# A nanobody against a sulfur carrier, change by change

A glycine at the very end of the chain is the hallmark of our target, the molybdopterin synthase sulfur carrier subunit from an Acidiferrobacteraceae bacterium. The binder is a nanobody, and every structure and binding outcome here is computed, not measured.

Target: MDLKIKLVGRLKEYWNDGSSVEVTEGATVLDVLKQLNIPDEEAGMVAINDESVPRKERGIVKVVPGDSMTILPMVHGG

Starting nanobody: QVQLQESGGGLVQAGGSLRLSCAASGSISSNDVMGWYRQAPGKQREFVAISFDGKTYYAGSVKGRFTISRDNAKNTVYLQMNSLEPEDTAVYYCNVIQGDDNYWGQGTQVTVSA

A model of the two together, with the target as the first chain:
């Protein structure tokens, strides 16, 4: 299945190969991060269809065909 | 370089409202991420609201009570906070992500009393 991906800022260093990625059916948010080679701790905010996914739920929330995923970097002070 | 100036924080009773503003120096485009984070004492800084690419994103704890808006012509982002609760007490930080660069304001204290 194809998943629409938008990476912001320095996260584009992990994946810069278009606007979508093919994923296995039943993939969780965490599975997608692994496939993109993005460490979980480097993803500050993850949203599916404009709804944020809490970090504790990344391992259980699944993506479905037609979903869009937006990933913002973990931001640190200074 | 982008410099951020926050305003609008203060002390308010539970159920009250506040409006935060953050003015950015320099050029800001619709492709830049503007948002608000907050940090209560002894806790990690957490995402509150983000405006990016014509869309808005909210933490579940504030959705329906807080509204982010931005005025790109004025390089300003706003956070309207309604129905405030004591648990909203924190330092609120304005944040801009522009390309690979990440900018923070100095923070503004919001205190919600019971």
């Amino acid at each position: 299945m194809d998943l629409k991906i938008k990476l912001v800022g320095r996260l584009k260093e992990y994946w810069n190969d278009g606007s979508s990625v093919e994923v296995t059916e039943g993939a969780t948010v965490l599975d997608v991060l692994k496939q993109l080679n993005i460490p979980d701790e480097e993803a500050g905010m993850v949203a599916i269809n404009d709804e944020s996914v809490p970090r504790k739920e990344r391992g259980i929330v699944k993506v479905v065909p037609g979903d869009s995923m937006t990933i913002l970097p973990m931001v640190h002070g200074g | 370089q982008v410099q951020l100036q926050e305003s609008g924080g203060g002390l308010v009773q539970a159920g009250g409202s506040l409006r935060l503003s953050c003015a950015a120096s320099g050029s800001i485009s619709s492709n830049d991420v503007m948002g608000w984070y907050r940090q209560a004492p002894g806790k990690q800084r957490e995402f509150v609201a983000i405006s990016f690419d014509g869309k808005t994103y909210y933490a579940g704890s504030v959705k329906g009570r807080f509204t982010i808006s931005r005025d790109n012509a004025k390089n300003t982002v706003y956070l309207q906070m309604n129905s405030l609760e004591p648990e909203d007490t924190a330092v609120y930080y304005c944040n801009v992500i522009q390309g690979d660069d990440n900018y923070w304001g100095q923070g503004t204290q919001v205190t919600v009393s019971a």

Numbering runs sequentially along each chain, not by an antibody scheme. The binder's CDR2 lies across the target's strands, while CDR3 and the framework meet its tail. Each mutant is built on the reference, the best design so far.

## I50F, Y57H, A59P

If we introduce I50F, Y57H and A59P, should we expect the binder to improve?

Prediction: No, expect a decline. In the reference, binder Ile50 rests on target Met45 and Leu72, and binder Tyr57 covers target Met45, Ala47 and Asp50. The mutant has no reliable pose, but a bulkier 50, a more polar 57 or a backbone stiffened at 59 could each disturb this fit.

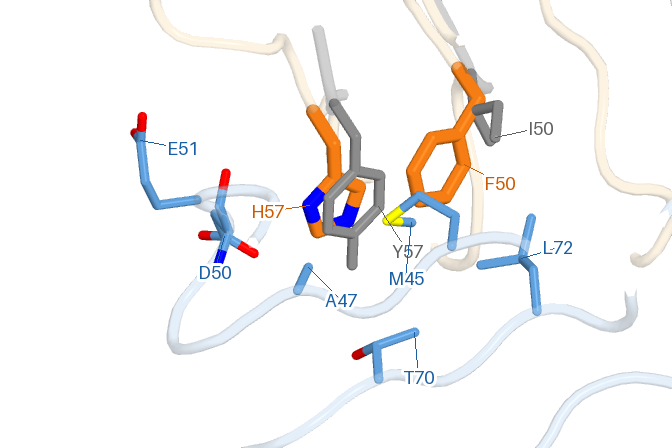
Y57H and I50F near target Met45, Asp50 and Leu72, with old side chains gray, new ones orange and target residues blue. Throughout, dashed lines are the polar contacts of just the one model drawn; the text goes by what most predictions agree on, which may be fewer bonds.

## I97L, G99F, D100L

Would you expect I97L, G99F and D100L to loosen the hold on the target?

Prediction: No, the hold is about the same. In CDR3, Leu97 keeps isoleucine's contacts with target Pro73 and Val75, Phe99 settles against target Gly9, and Leu100 removes a negative charge near target Glu13. These apparent gains bring no clear benefit, so the reference stays.

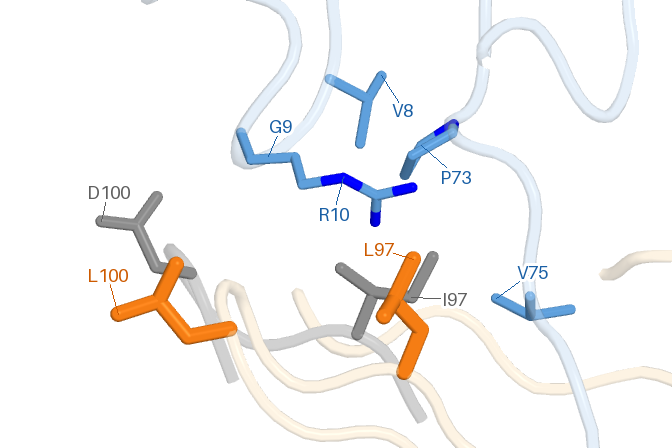
I97L and D100L near target Arg10, Pro73 and Val75.

## Y58F, I97E

How should the Y58F, I97E mutant rank against the reference?

Prediction: Far below it. No pose is trustworthy, but glutamate at 97 probably suits the nonpolar target Pro73 and Val75 poorly. Binder Tyr58 bonds to target Ser52 through backbone, which phenylalanine could in principle preserve.

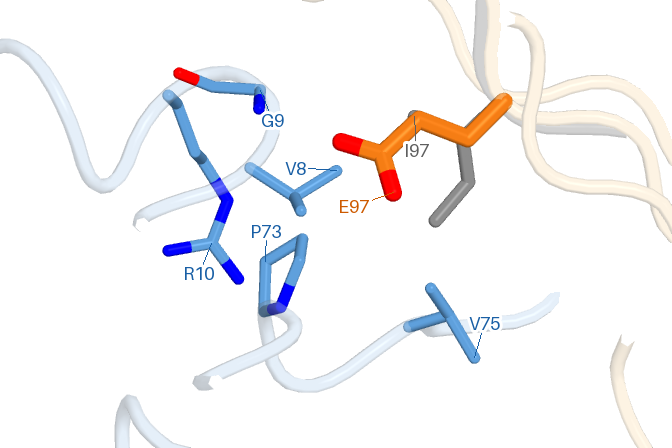
I97E laid onto the earlier pose, near target Pro73 and Val75.

## F52L, N102K

Does the F52L, N102K mutant show enhanced affinity?

Prediction: No, diminished. Binder Phe52 spans target Lys6, Val8 and Thr70, and binder Asn102 touches target Val75. The mutant trims the first and adds a charge to the second, but its uncertain pose cannot tell us which matters.

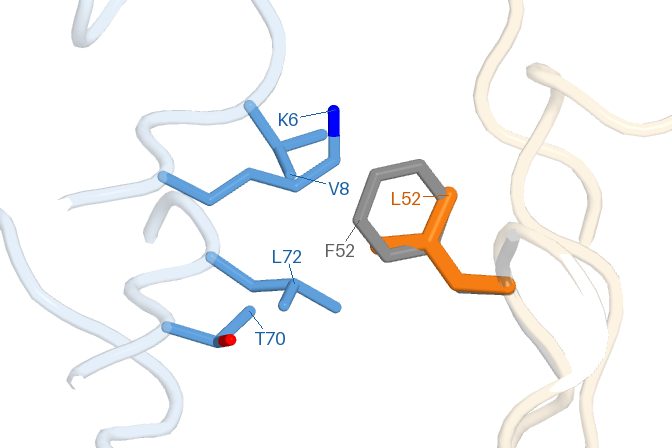
F52L near target Lys6, Val8 and Thr70.

## D53E, I97M, D100I

Would D53E, I97M and D100I strengthen the grip?

Prediction: Yes, and this becomes the reference. The longer Glu53 keeps the salt bridge to target Lys6 and also packs against it. Ile100 leans on target Arg10, removing the like charge near target Glu13. Met97 holds target Pro73 but releases Val75. Along the tail, the binder loses target His76 and gains Gly77. No single change can claim the credit.

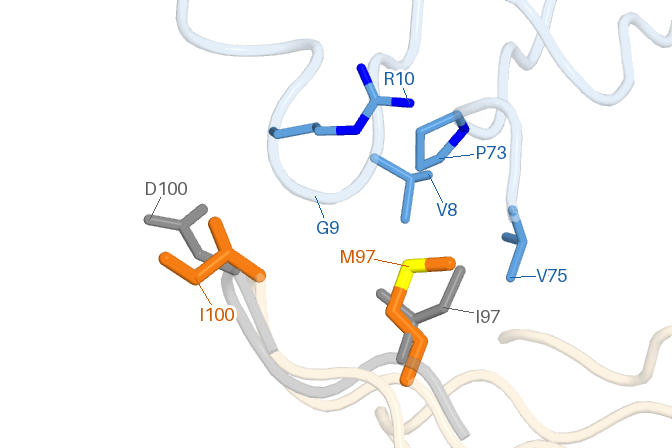
I97M and D100I near target Arg10, Pro73 and Val75.

## E53L, Y57T, N102D

If we introduce E53L, Y57T and N102D, should we expect improvement?

Prediction: No, expect a decline. The pose is unresolved, but Leu53 cannot form a salt bridge with target Lys6, and Thr57 is probably too short to cover target Met45 and Ala47. Asp102 adds charge near the nonpolar target Val75.

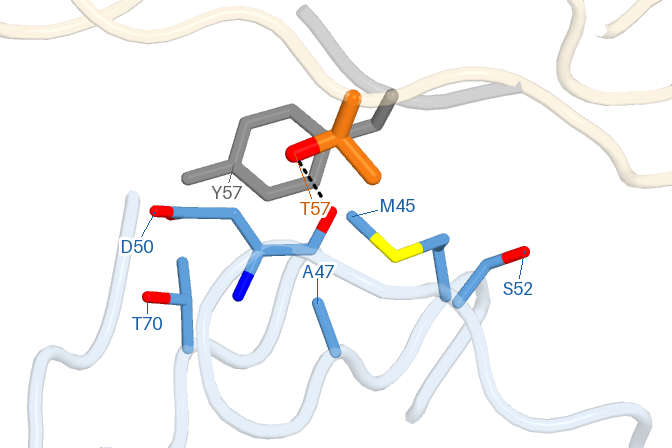
Y57T near target Met45, Ala47 and Asp50.

## V33L, I50K, E53Q

Would you expect V33L, I50K and E53Q to loosen the hold?

Prediction: Yes, greatly, leaving no dependable pose. Lys50 brings charge where isoleucine meets target Leu72, and Gln53 gives up the charge that pairs with target Lys6. Either could be costly. Leu33 enlarges a CDR1 residue that only grazes the target.

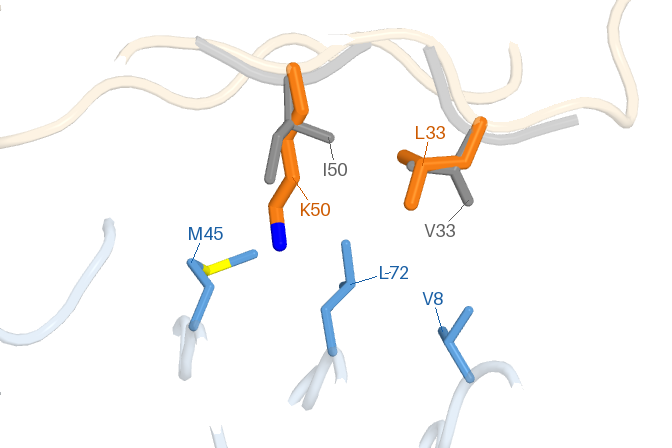
I50K and V33L laid onto the earlier pose, near target Val8, Met45 and Leu72.

## Y57F, G99P, I100L

Where should the Y57F, G99P, I100L mutant rank?

Prediction: Below the reference. Phe57 keeps tyrosine's packing and adds target Thr70, but lacks the hydroxyl to hydrogen-bond with target Asp50. Leu100 slips off target Arg10, and Pro99 only brushes the surface. The two lost interactions may explain the drop.

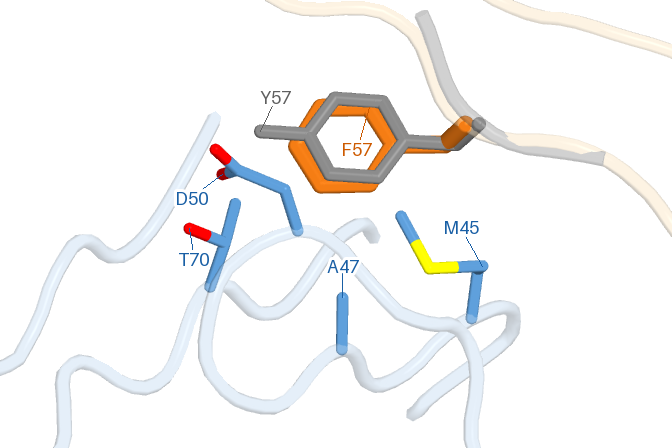
Y57F near target Met45, Ala47, Asp50 and Thr70.

## T56S, Y57E

Does the T56S, Y57E mutant show enhanced affinity?

Prediction: No, sharply diminished. Binder Thr56 is peripheral, so suspicion falls on Glu57, which would put a negative charge beside target Asp50 and uncover target Met45. With no settled pose, this remains an inference.

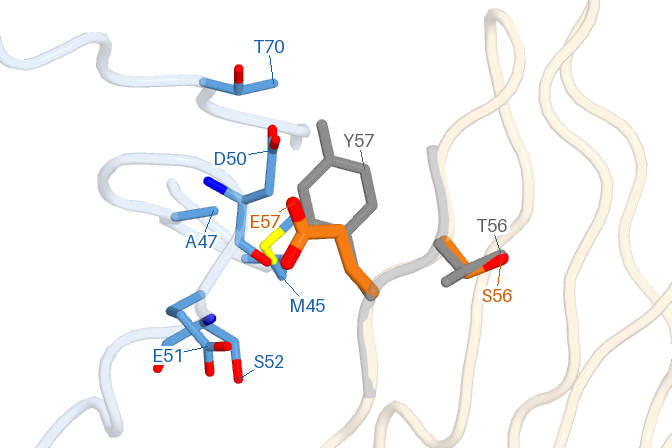
Y57E and T56S laid onto the earlier pose, near target Met45, Asp50 and Glu51.

## F52S, E53L

Would F52S and E53L strengthen the grip?

Prediction: No, they weaken it severely. Both binder positions meet target Lys6 in the reference. Serine offers little packing surface and leucine no charge, so that lysine plausibly loses both partners, although the pose is uncertain.

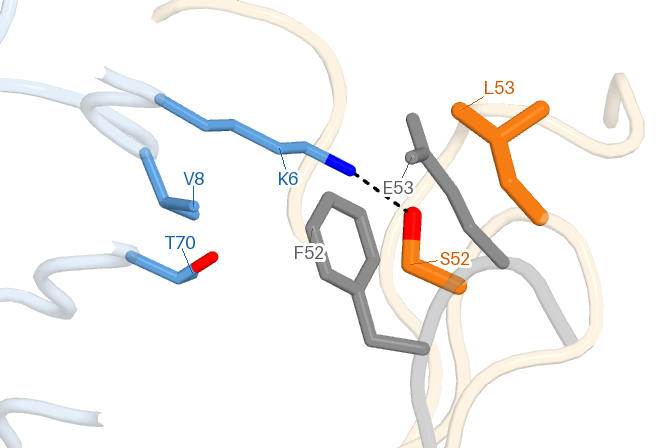
F52S and E53L near target Lys6, Val8 and Thr70.

## V33A, Y57M

If we introduce V33A and Y57M, should we expect improvement?

Prediction: Yes, and both are carried forward. Met57 keeps target Met45 and Asp50 and reaches Thr70, despite losing tyrosine's hydrogen bond and its contact with target Ala47. Ala33 shrinks a marginal contact. Binder Phe47 now reaches target Leu72, and binder Met97 reaches target Gly9, so the slimmer pair may let the surfaces settle together.

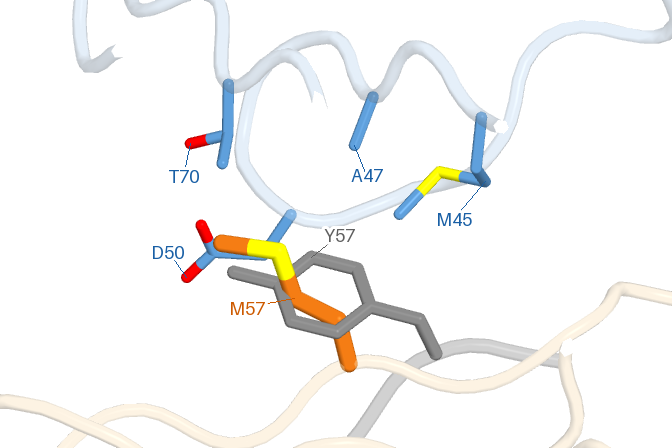
Y57M near target Met45, Ala47, Asp50 and Thr70.

## Y58T, G99A

Would you expect Y58T and G99A to loosen the hold?

Prediction: Yes, it loosens. Thr58 loses tyrosine's light touch on target Ser52, while Ala99, like glycine, only skims target Gly9 and Lys12. Such small contact differences do not explain the decline.

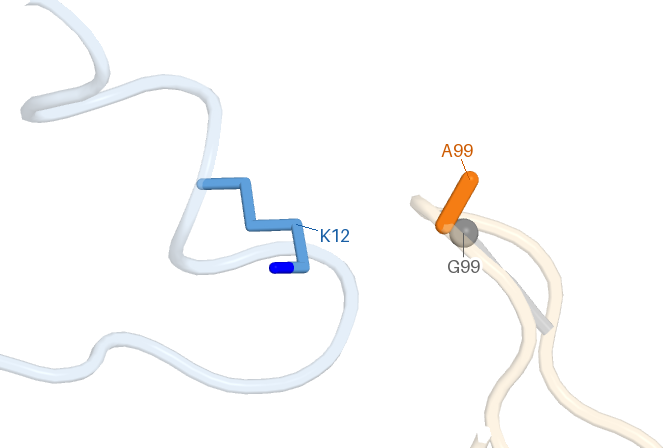
G99A near target Lys12.

## A33V, F52L, M57F

How should the A33V, F52L, M57F mutant rank?

Prediction: Below the reference. Phe57 adds a contact with target Ala47, but Leu52 barely reaches target Lys6 and Val8, and binder Met97 leaves target Gly9. Val33 stays marginal. Restoring bulk at 33 and 57 may undo the previous gain.

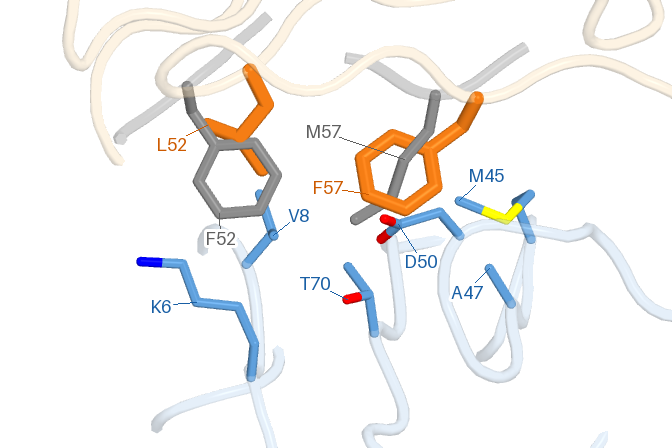
M57F and F52L near target Lys6, Val8, Met45 and Asp50.

## I50D, Y58R

Does the I50D, Y58R mutant show enhanced affinity?

Prediction: No, greatly diminished, with no credible pose. Aspartate replaces the isoleucine against target Leu72, and burying a charge there is probably expensive. Arg58 replaces a light contact with target Ser52, and its share is unknown.

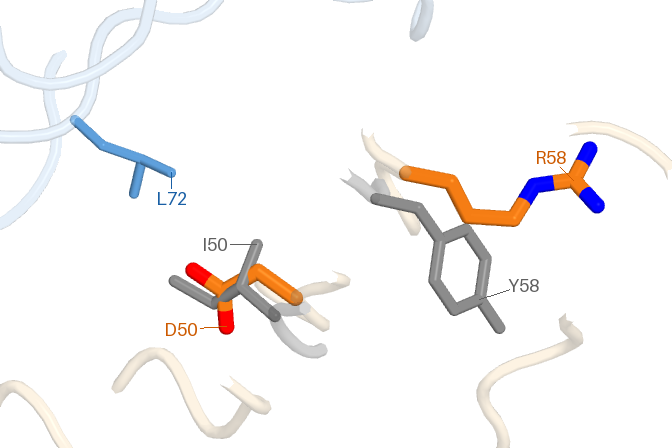
I50D and Y58R near target Leu72.

## E53I, I100M

Would E53I and I100M strengthen the grip?

Prediction: No, they weaken it greatly. Ile53 cannot pair with the charge of target Lys6, and Met100 replaces the branched side chain on target Arg10. The pose is unreliable, but the decline echoes the other mutants with an uncharged 53.

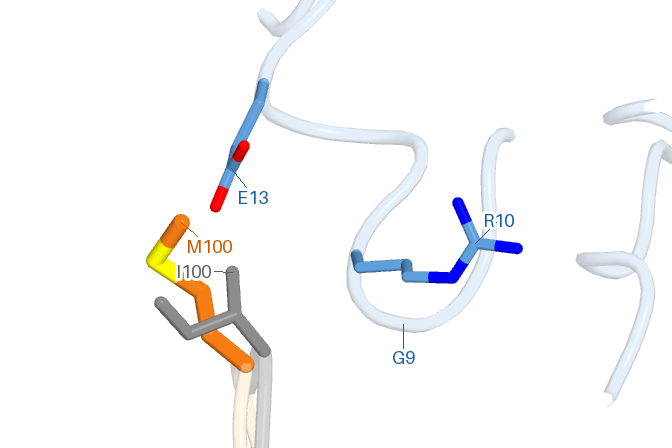
I100M near target Gly9, Arg10 and Glu13.

## A33Y, I100L

If we introduce A33Y and I100L, should we expect improvement?

Prediction: No, expect a decline. Tyr33 gains packing on target Val8, but binder Phe52 loses target Val8 and Thr70, which suggests crowding. Leu100 only grazes target Arg10, and binder Met97 loses target Gly9.

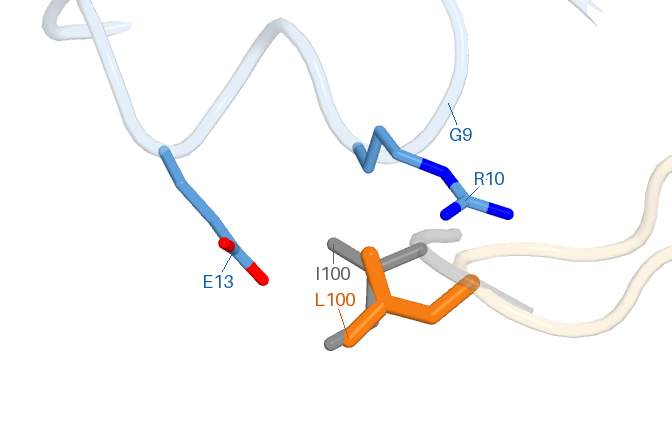
I100L near target Gly9, Arg10 and Glu13.

## F52Q, Y58L

Would you expect F52Q and Y58L to loosen the hold?

Prediction: Yes, by a lot. The polar Gln52 may be a poor substitute for the ring against target Lys6, Val8 and Thr70, while Leu58 alters the edge near target Ser52. No firm pose separates their effects.

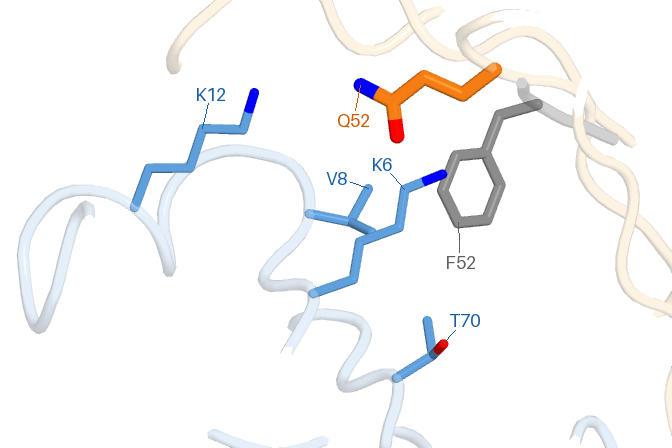
F52Q near target Lys6, Val8 and Thr70.

## F52L, K55H

Where should the F52L, K55H mutant rank?

Prediction: Far above the reference, which it replaces. Binder Lys55 hardly meets target Asp50, whereas His55 packs against it and forms a hydrogen bond. Binder Met57 gains target Ala47, while Leu52 keeps only target Lys6. Since F52L appears in two weaker mutants, histidine is the likelier contributor, though neither change is tested alone.

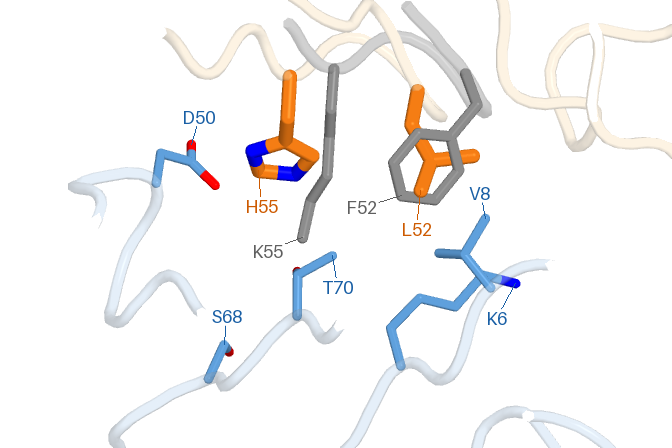
F52L and K55H near target Lys6, Val8 and Asp50.

## M57R, M97Y, N102M

Does the M57R, M97Y, N102M mutant show enhanced affinity?

Prediction: No, sharply diminished. Arg57 forms a salt bridge with target Asp50 and bonds to the backbone of target Asn49, but abandons target Met45, Ala47 and Thr70. Binder His55 also loses its hold on target Asp50. Tyr97 keeps methionine's contacts, and Met102 packs on target Val75. The new salt bridge apparently costs more than it supplies.

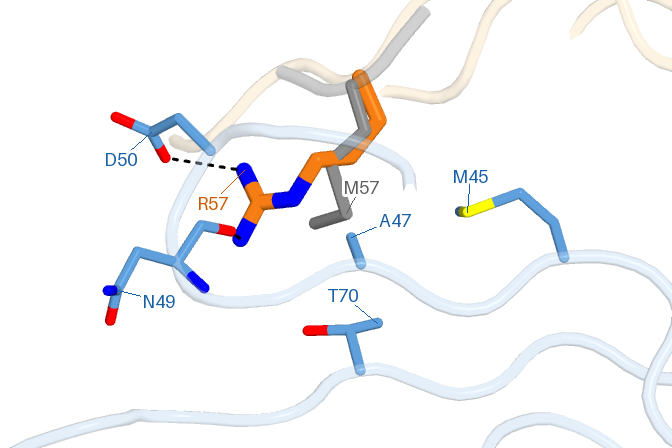
M57R near target Met45, Asn49 and Asp50.

## What this target wants

The best design is the F52L, K55H mutant, which also carries V33A, D53E, Y57M, I97M and D100I. It has a confidently modelled interface and is predicted to bind far better than the start.

Final nanobody: QVQLQESGGGLVQAGGSLRLSCAASGSISSNDAMGWYRQAPGKQREFVAISLEGHTMYAGSVKGRFTISRDNAKNTVYLQMNSLEPEDTAVYYCNVMQGIDNYWGQGTQVTVSA

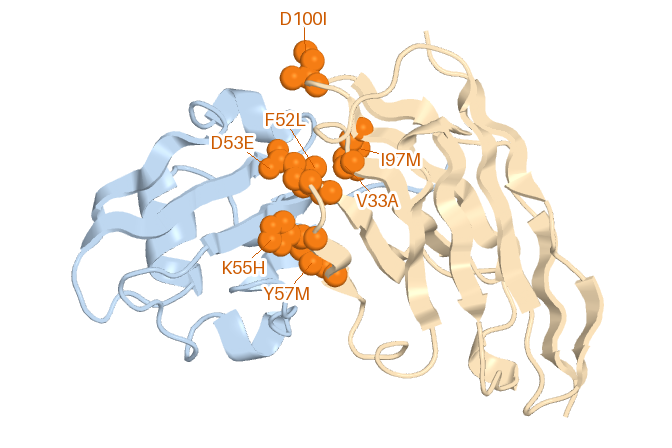
The final complex, with the target pale blue, the binder pale orange and side chains that differ from the start as orange spheres.

The predictions favor a nonpolar center, with binder Phe47 and Ile50 on target Leu72 and a flexible Met57 across target Met45, Ala47 and Thr70. Around it, they favor an acid at 53 and a nonpolar 52 for target Lys6, and histidine at 55 for target Asp50. Binder Tyr58 and Lys63 hold target Ser52 and Glu51.

In CDR3, they favor Met97 against target Val8, Gly9 and Pro73, and Ile100 on target Arg10, while framework Tyr37 and Trp104 flank target Val75.

Because changes come in groups, the warnings are inferences. The predictions argue against charge at binder positions 50, 57 or 97, a polar 52, an uncharged 53 and bulk at 33. Above all, they disfavor a new contact bought at the expense of its neighbors.